Reading a Two-Helix Binder Against a DUF1465 Protein

The target is a DUF1465 domain-containing protein from Alphaproteobacteria.

Target sequence: MMGNRTMMFLERSLSETMTLLEESRVFLARVEAGEEESLTEGRRMGFHAASMRLAARLSEVMCWLLAQKAADSGEMTPEQALSPAFALSNLDVCASAEGEEDESLPERFRGMMRQSRILYERVKRLDEQMRGDPPLALRLPEDLFDA

The binder is a 75-residue minibinder.

Starting binder sequence: KKKKKKKKKKKKREEEFERFLEILKDFIRIPVRKAFRDLSEDGGSDEAYEEVFKLASKIFKRIPQIYRILEKLLR

Here is the predicted structure of the unmutated complex.
């Protein structure tokens, strides 16, 4: 049974994820319709990679949050929800701040990129804490890396 | 009466999650299409095309997992 503080974090994170997804969808629809002037032909470089990074972040977070919610409701065991199948992954893509300072991208979009990275990192920290794993950035298994 | 409140809560959750899946589907189709369009215009390398495909695959892997969890939560 998760504590009240953890459940509040899950509900807040889920709400934030849905908000970011909706805002991002609206923004992408404007870009596809040609309604976003700052994404002219010469400034599209990197935009779709950033959009896919955003989507990857939200997909990772949502999957994890739903797994924990299912464990809390009894639809999944806690062991299953913390199994490798539901661990937050794709760190090289999702934790990258690439594009957040790219002035060729609209400020609103850069803000969504920043928000999604911060959200991903918050959930990743909780995932690592609940799994009992040390953060990879702080404790690399280099000492176990013996070829 | 208590059944009505429980049923309304379940229906709201179902609608919320179905909307989430529709939005994710758009995130796969739109960025991938634009990425390939831009690569074609810039004379993209095979490596650039493969990177776009790799990113799309990462998103794709999570969608079935989300759907399965939602089925359990909505039962």
């Amino acid at each position: 049974m998760m504590g009240n503080r953890t459940m509040m974090f899950l509900e807040r994170s889920l709400s934030e994820t849905m908000t970011l997804l909706e805002e991002s969808r609206v923004f992408l629809a404007r870009v596809e319709a040609g309604e976003e002037e700052s994404l002219t032909e010469g400034r599209r470089m990197g935009f779709h990679a950033a959009s896919m990074r955003l989507a990857a972040r939200l997909s990772e977070v949502m999957c994890w949050l739903l797994a924990q919610k299912a464990a809390d409701s009894g639809e999944m065991t806690p062991e299953q929800a913390l199994s490798p199948a539901f661990a937050l992954s794709n760190l090289d893509v999702c934790a990258s701040a690439e594009g957040e300072e790219d002035e060729s991208l609209p400020e609103r979009f850069r803000g969504m990129m920043r928000q999604s990275r911060i959200l991903y990192e918050r959930v990743k920290r909780l995932d690592e804490q609940m799994r009992g794993d040390p953060p990879l950035a702080l404790r690399l298994p280099e000492d176990l890396f013996d070829a | 009466k208590k059944k009505k409140k429980k049923k309304k809560k379940k229906k709201k959750r179902e609608e919320e999650f179905e909307r989430f899946l529709e939005i994710l589907k758009d995130f796969i189709r739109i960025p991938v299409r634009k990425a390939f369009r831009d690569l074609s215009e810039d004379g993209g390398s095979d490596e650039a095309y493969e990177e776009v495909f790799k990113l799309a695959s990462k998103i794709f892997k999570r969608i079935p997992q989300i759907y399965r969890i939602l089925e359990k939560l909505l039962r």

How does the starting design sit? Two binder helices lie against a mostly helical target surface. On helix 1, Phe20, Ile23, Leu24 and Phe27 gather around target Leu21, while Asp38, Glu41 and Asp42 form salt bridges with target Arg44. On helix 2, Ile59, Ile66 and Ile69 cover nonpolar target residues, and Arg62 reaches target Glu60 and the loop at Ala85 to Ser89. Both the structures and the binding changes described here are a computational model's predictions, not observations. Each mutant is compared with the baseline, the best design so far.

1. What happens when helix 1 takes E16Y and helix 2 takes I59F and R62F?
Prediction: computed binding goes down, and the baseline stays. Tyr16 gains target Leu14, but Phe59 keeps only Ala56 of Ile59's three contacts. Arg62 had a salt bridge with target Glu60 and hydrogen bonds to Ser89 and the backbone of Ala85 and Ala87; Phe62 keeps only Ser59. Losing that polar network is a likely cause, though the three replacements are not separated.

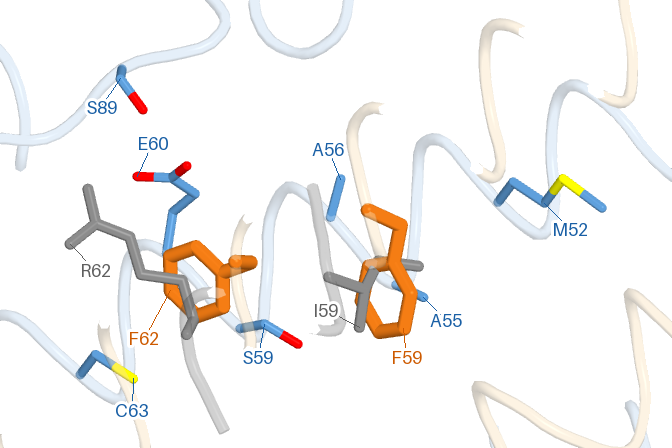
Binder replacements R62F and I59F, old side chains gray and new ones orange, near target Ser59, Glu60, Cys63 and Ser89 in blue. Dashes in these pictures mark polar contacts in a single prediction; the text counts only contacts that most of the models share.

2. Leu55, on helix 2, touches target Met52 and Val93. What does L55Q do?
Prediction: the replacement is predicted to strengthen binding, and it joins the baseline. Gln55 gives up Met52, keeps Val93 and gains a hydrogen bond to target Asn90. The likely reason is that a polar side chain can satisfy Asn90 where leucine cannot.

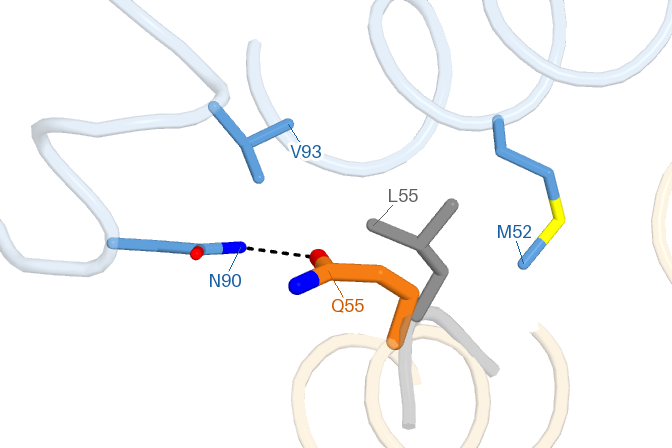
Binder replacement L55Q beside target Met52, Asn90 and Val93.

3. Three helix 1 replacements arrive together: E16W, F17Y and P31A. What is their joint effect?
Prediction: predicted binding is improved, and all three are carried forward. Glu16 had no lasting contact, whereas Trp16 covers target Leu14 and Met18. Tyr17 rests on target Leu66. Ala31 keeps Ser51 but gives up Leu28. The added aromatic surface at position 16 probably helps, but no single replacement can take the credit.

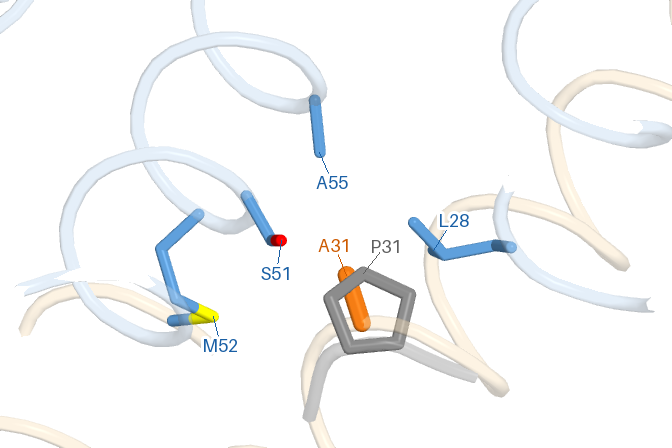
Binder replacement P31A beside target Leu28, Ser51, Met52 and Ala55.

4. Helix 1 now receives Y17F, I23D and F27E. How does this mutant fare?
Prediction: this combination is computed to be unfavorable, so the baseline is kept. Phe17 holds Leu66 and adds Leu14, and Asp23 gains a salt bridge with target Arg25. Glu27 gains a hydrogen bond to Ser24 but loses Arg25, Leu54 and Ala55. A charged residue probably suits this largely nonpolar pocket poorly, though the replacements are tested only together.

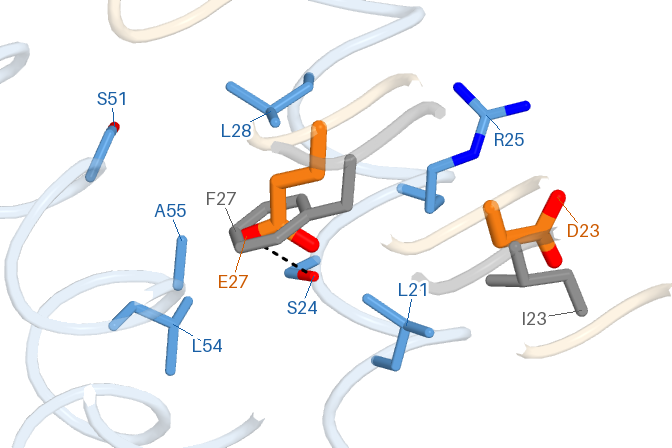
Binder replacements F27E and I23D among target Leu21, Ser24, Arg25, Leu28, Leu54 and Ala55.

5. On helix 2, what follows from K58R, R62V and Q65D?
Prediction: predicted binding is reduced, and the baseline does not change. Arg58 gains a salt bridge with target Asp92 and a hydrogen bond to Asn90. Val62 keeps Ser59 and Cys63 but loses every polar link of Arg62, and Asp65 loses Cys63 and its hydrogen bond to the Ala85 backbone. The new contacts at position 58 apparently do not make up for those losses.

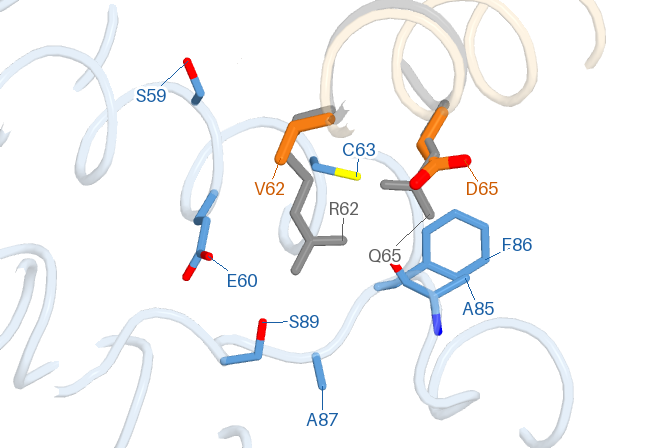
Binder replacements R62V and Q65D near target Glu60, Cys63, Ala85, Phe86, Ala87 and Ser89.

6. Lys34, on helix 1, lies against target Val31 and Phe47. What if K34G removes its side chain?
Prediction: predicted binding is unchanged, and the baseline stands. Both side-chain contacts vanish, while the backbone of Gly34 forms a hydrogen bond to target His48. That new bond may offset the loss.

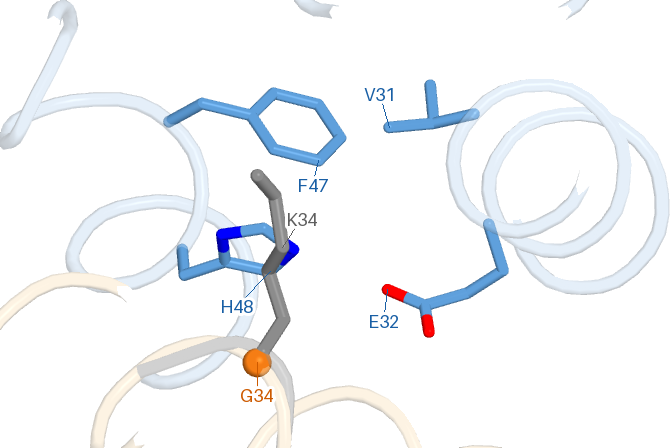
Binder replacement K34G beside target Val31, Glu32, Phe47 and His48.

7. Ile28, on helix 1, has only light contact with target Ala55 and Ser59. What does I28R do?
Prediction: the replacement is predicted to weaken binding and is not kept. Arg28 makes no lasting contact. Elsewhere, Tyr17 loses Leu66 and Ala31 loses Ser51. A long, charged side chain is probably a poor match for the small residues here.

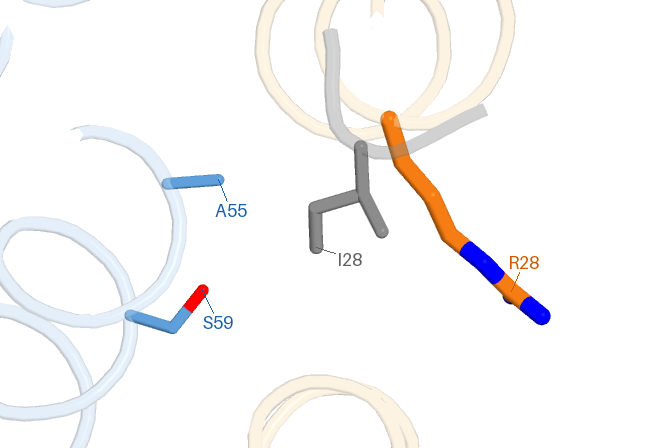
Binder replacement I28R facing target Ala55 and Ser59.

8. Asp42, near the end of helix 1, forms a salt bridge with target Arg43. Does D42A matter?
Prediction: the replacement is predicted to be tolerated, with no real change, and the baseline remains. Ala42 only grazes target Met45. The lost salt bridge seems to contribute little to the computed result.

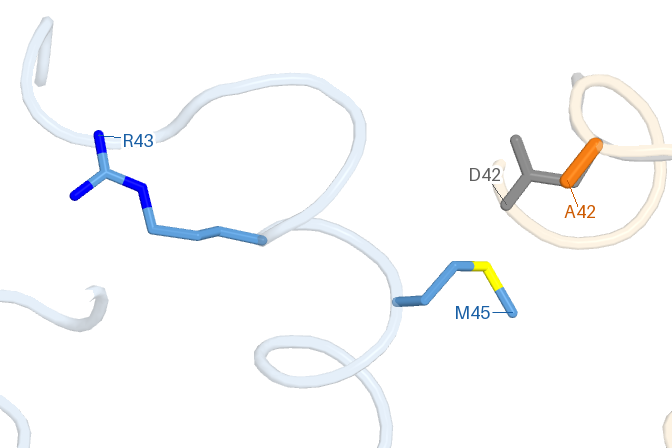
Binder replacement D42A near target Arg43 and Met45.

9. Phe20, on helix 1, touches target Leu14, Thr17, Met18, Leu21 and Met62. What does F20M do?
Prediction: computed binding goes up, and Met20 enters the baseline. It keeps only Met18 and Met62, so a count of neighbors would suggest the opposite. The contacts do not explain this gain; they show only that methionine still meets two nonpolar target residues.

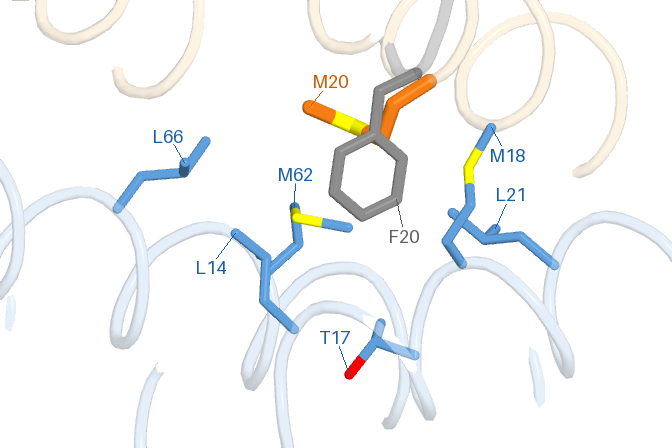
Binder replacement F20M among target Leu14, Thr17, Met18, Leu21 and Met62.

10. Tyr17 rests on target Leu66. Would the larger ring of Y17W change the outcome?
Prediction: the replacement is computed to be unfavorable, and Tyr17 stays. Trp17 keeps Leu66 and adds Leu14 and Met18. However, Trp16 loses Leu14, Arg19 loses Met18 and Met20 loses Met62. The bulkier ring seems to gain contacts at its neighbors' expense.

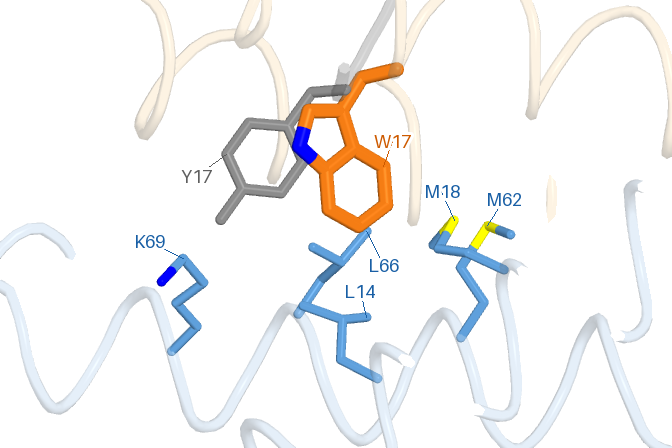
Binder replacement Y17W near target Leu14, Met18, Met62 and Leu66.

11. Helix 1 takes R13F, L24G and D26N. What is the result?
Prediction: the set is predicted to be strongly damaging, and the baseline is retained. Phe13 gains target Lys69. Gly24 has only slight contact with Leu21 and loses Ser59, while Asn26 loses both the salt bridge and the packing with target Arg25. Lost nonpolar surface and lost charge pairing could each contribute; the mutant cannot say how much.

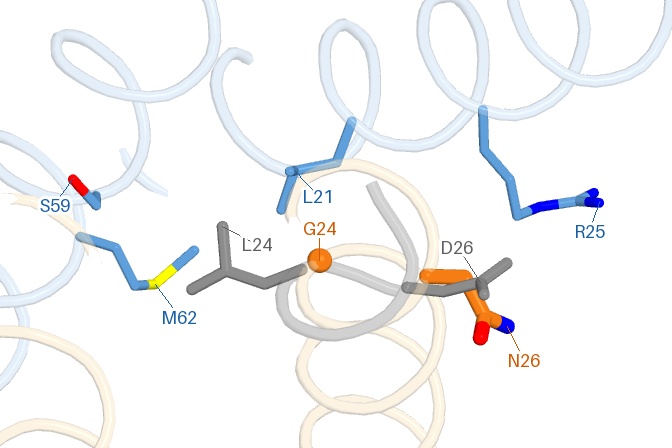
Binder replacements L24G and D26N near target Leu21, Arg25 and Ser59.

12. Asp38, on helix 1, lies against target Arg44. What if D38A removes its charge?
Prediction: predicted binding is unchanged, and the baseline holds. Ala38 leaves Arg44 and touches Arg43 and His48 instead. Lys34 loses Phe47 and Ala35 loses His48, yet the model registers no clear cost. The acid seems dispensable here.

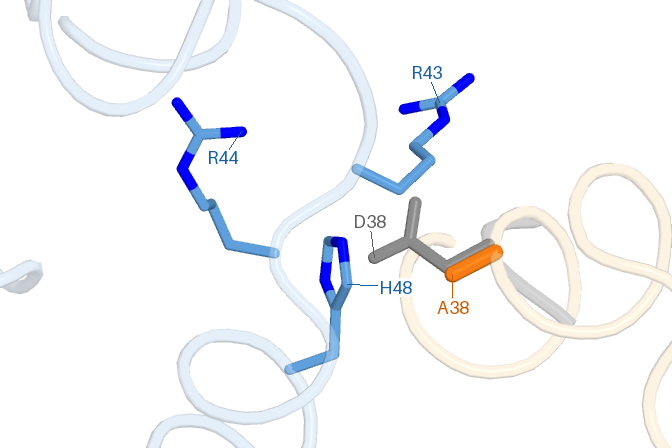
Binder replacement D38A beside target Arg43, Arg44 and His48.

13. Ile23, on helix 1, touches target Leu21 and Arg25. How much is lost with I23A?
Prediction: the smaller side chain is predicted to be tolerated, leaving binding about level and the baseline as it was. Ala23 keeps Leu21 but not Arg25, while neighboring Leu24 gains target Leu58. That gain may compensate.

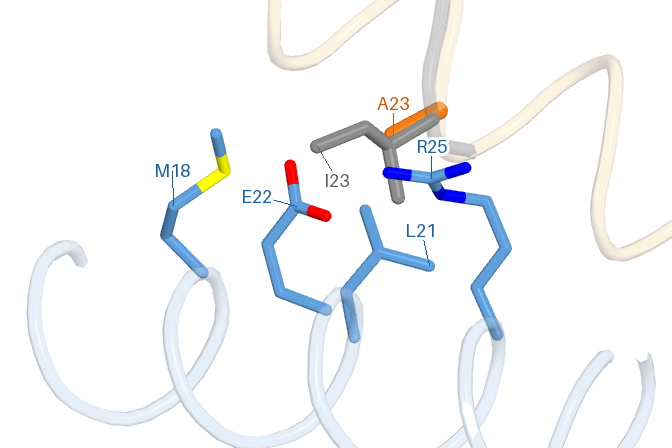
Binder replacement I23A near target Leu21 and Arg25.

14. What do I28S and K34G on helix 1 do alongside L73M on helix 2?
Prediction: computed binding stays about the same, and none of the three is adopted. Ser28 lightly touches Ala55, Gly34 again makes a backbone hydrogen bond to His48, and Met73 keeps Ala70 while adding Lys69. Gains and losses appear to balance.

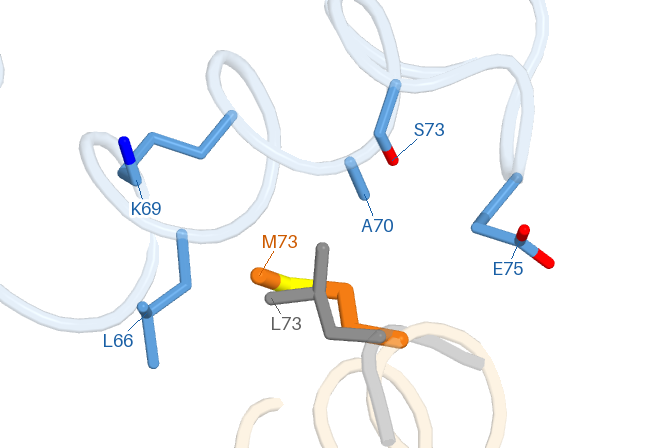
Binder replacement L73M beside target Lys69 and Ala70.

15. Y17H on helix 1 joins Q55M on helix 2 and R75K in the loop after it. What happens?
Prediction: computed binding goes down, and the baseline is unaltered. His17 loses Leu66. Met55 recovers Met52 and keeps Val93 but loses the hydrogen bond to Asn90. Lys75 has only weak contact with target Glu75, where Arg75 had a salt bridge. Each loss is a plausible contributor, and none is isolated.

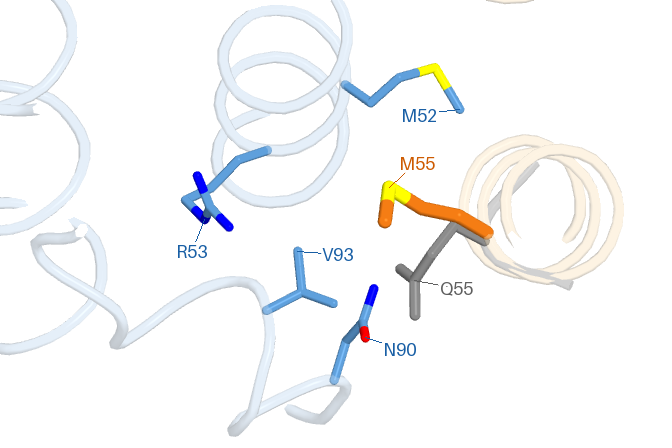
Binder replacement Q55M near target Met52, Asn90 and Val93.

16. A31F on helix 1 comes with I66W and L70M on helix 2. Does more bulk help?
Prediction: the combination is predicted to be severely damaging and is set aside. Phe31 adds Met52, but Trp66 keeps only Cys63, losing Met62 and Leu66, and Met70 loses Leu66. The larger side chains probably disturb the fit, though the culprit is not identified.

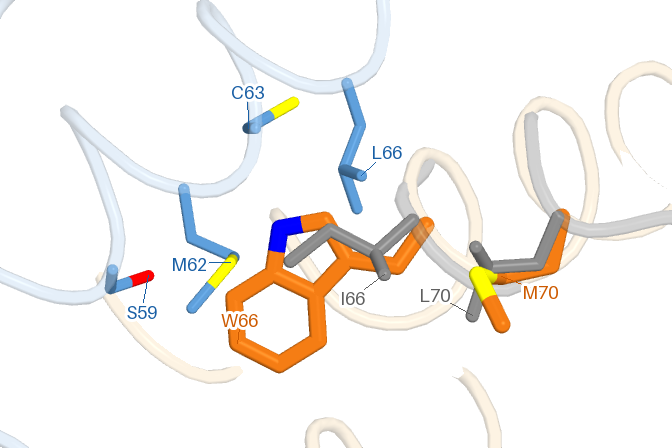
Binder replacements I66W and L70M near target Met62, Cys63 and Leu66.

17. Val32, on helix 1, meets target Met52. What does the more polar V32T do?
Prediction: the replacement is predicted to be tolerated, neither helping nor hurting clearly, and Val32 remains. Thr32 has only slight contact with Met52, and Gln55 loses Val93. This contact seems to carry little weight.

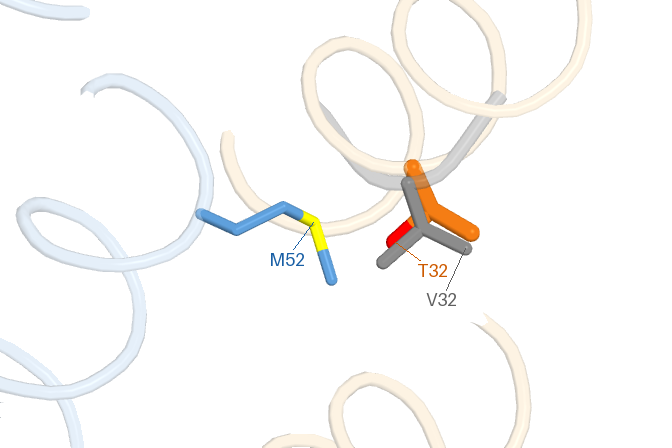
Binder replacement V32T beside target Met52.

18. A35Q and E41D on helix 1 are paired with K72Y on helix 2. What is the outcome?
Prediction: predicted binding is essentially unchanged, and the baseline persists. Gln35 keeps His48 and Met52 and adds Ala49, including a hydrogen bond to its backbone. Asp41 loses the salt bridge with target Arg44, and Tyr72 adds Met76 to Glu75. The shorter acid's loss may cancel the gains.

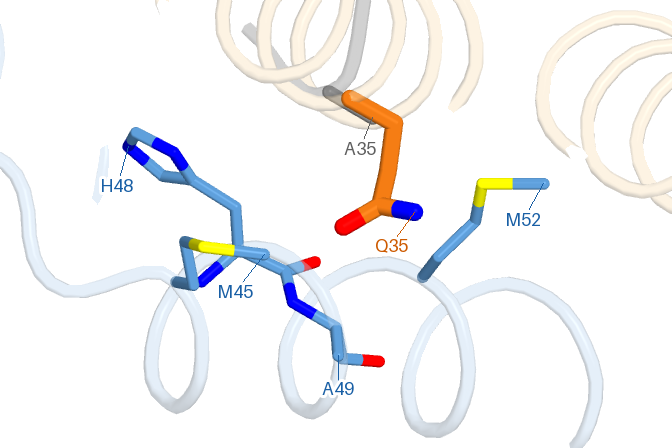
Binder replacement A35Q near target His48, Ala49 and Met52.

19. Leu70, on helix 2, rests on target Leu66. Does its isomer, in L70I, do as well?
Prediction: predicted binding is unchanged, so Leu70 is kept. Ile70 has only a light touch on Leu66. Other nonpolar residues still cover Leu66, which may be why the change costs little.

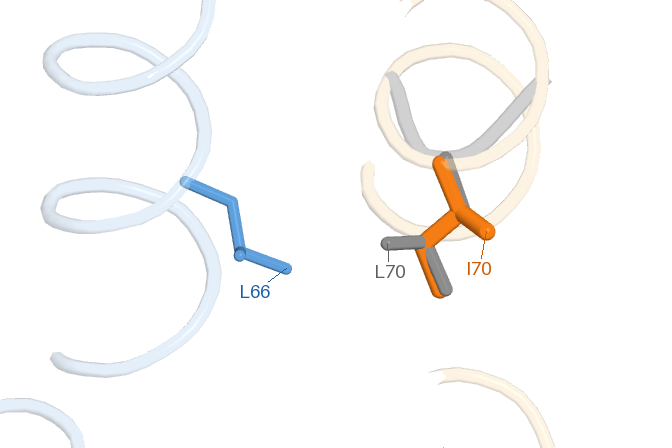
Binder replacement L70I beside target Leu66.

The final baseline, the best design overall, carries E16W, F17Y, F20M, P31A and L55Q. Its computed binding is far better than that of the start.

Final binder sequence: KKKKKKKKKKKKREEWYERMLEILKDFIRIAVRKAFRDLSEDGGSDEAYEEVFKQASKIFKRIPQIYRILEKLLR

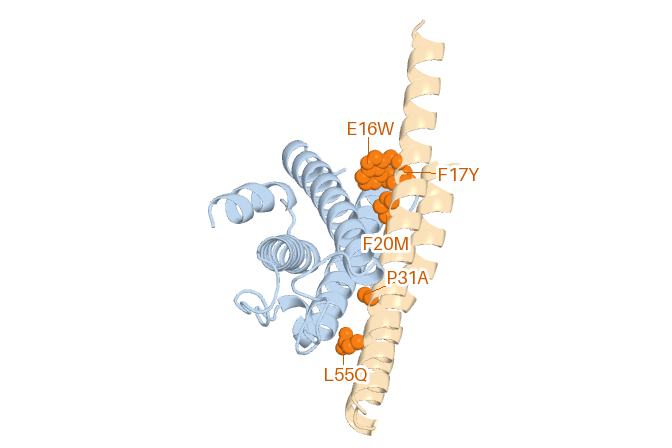
The whole final complex, target pale blue and binder pale orange, with the side chains that differ from the start as orange spheres.

What does this target want from a binder? On helix 1, the predictions favor nonpolar or aromatic side chains facing target Leu14, Met18, Leu21 and Leu66: Trp16, Tyr17, Met20, Leu24 and Phe27. At position 17, tryptophan alone is unfavorable, while phenylalanine and histidine appear only in losing combinations. Position 23 accepts alanine. Position 28 disfavors arginine.

On helix 2, the predictions favor Gln55 near Asn90, and nonpolar Ile59 and Ile66 over the target's nonpolar patch. They also favor keeping Arg62, whose polar links to Glu60 and the 85 to 89 loop disappear in two weaker mutants, though other replacements accompany both.

Positions 34, 38 and 42 look forgiving, as do 32 and 70 for the single replacements tried. What the predictions advise against is charge in the pocket around Phe27, loss of Arg62's polar network, and extra bulk where neighbors already fit. The evidence for Phe27, Arg62 and the bulk at positions 31 and 66 comes from combined replacements, so those lessons remain provisional.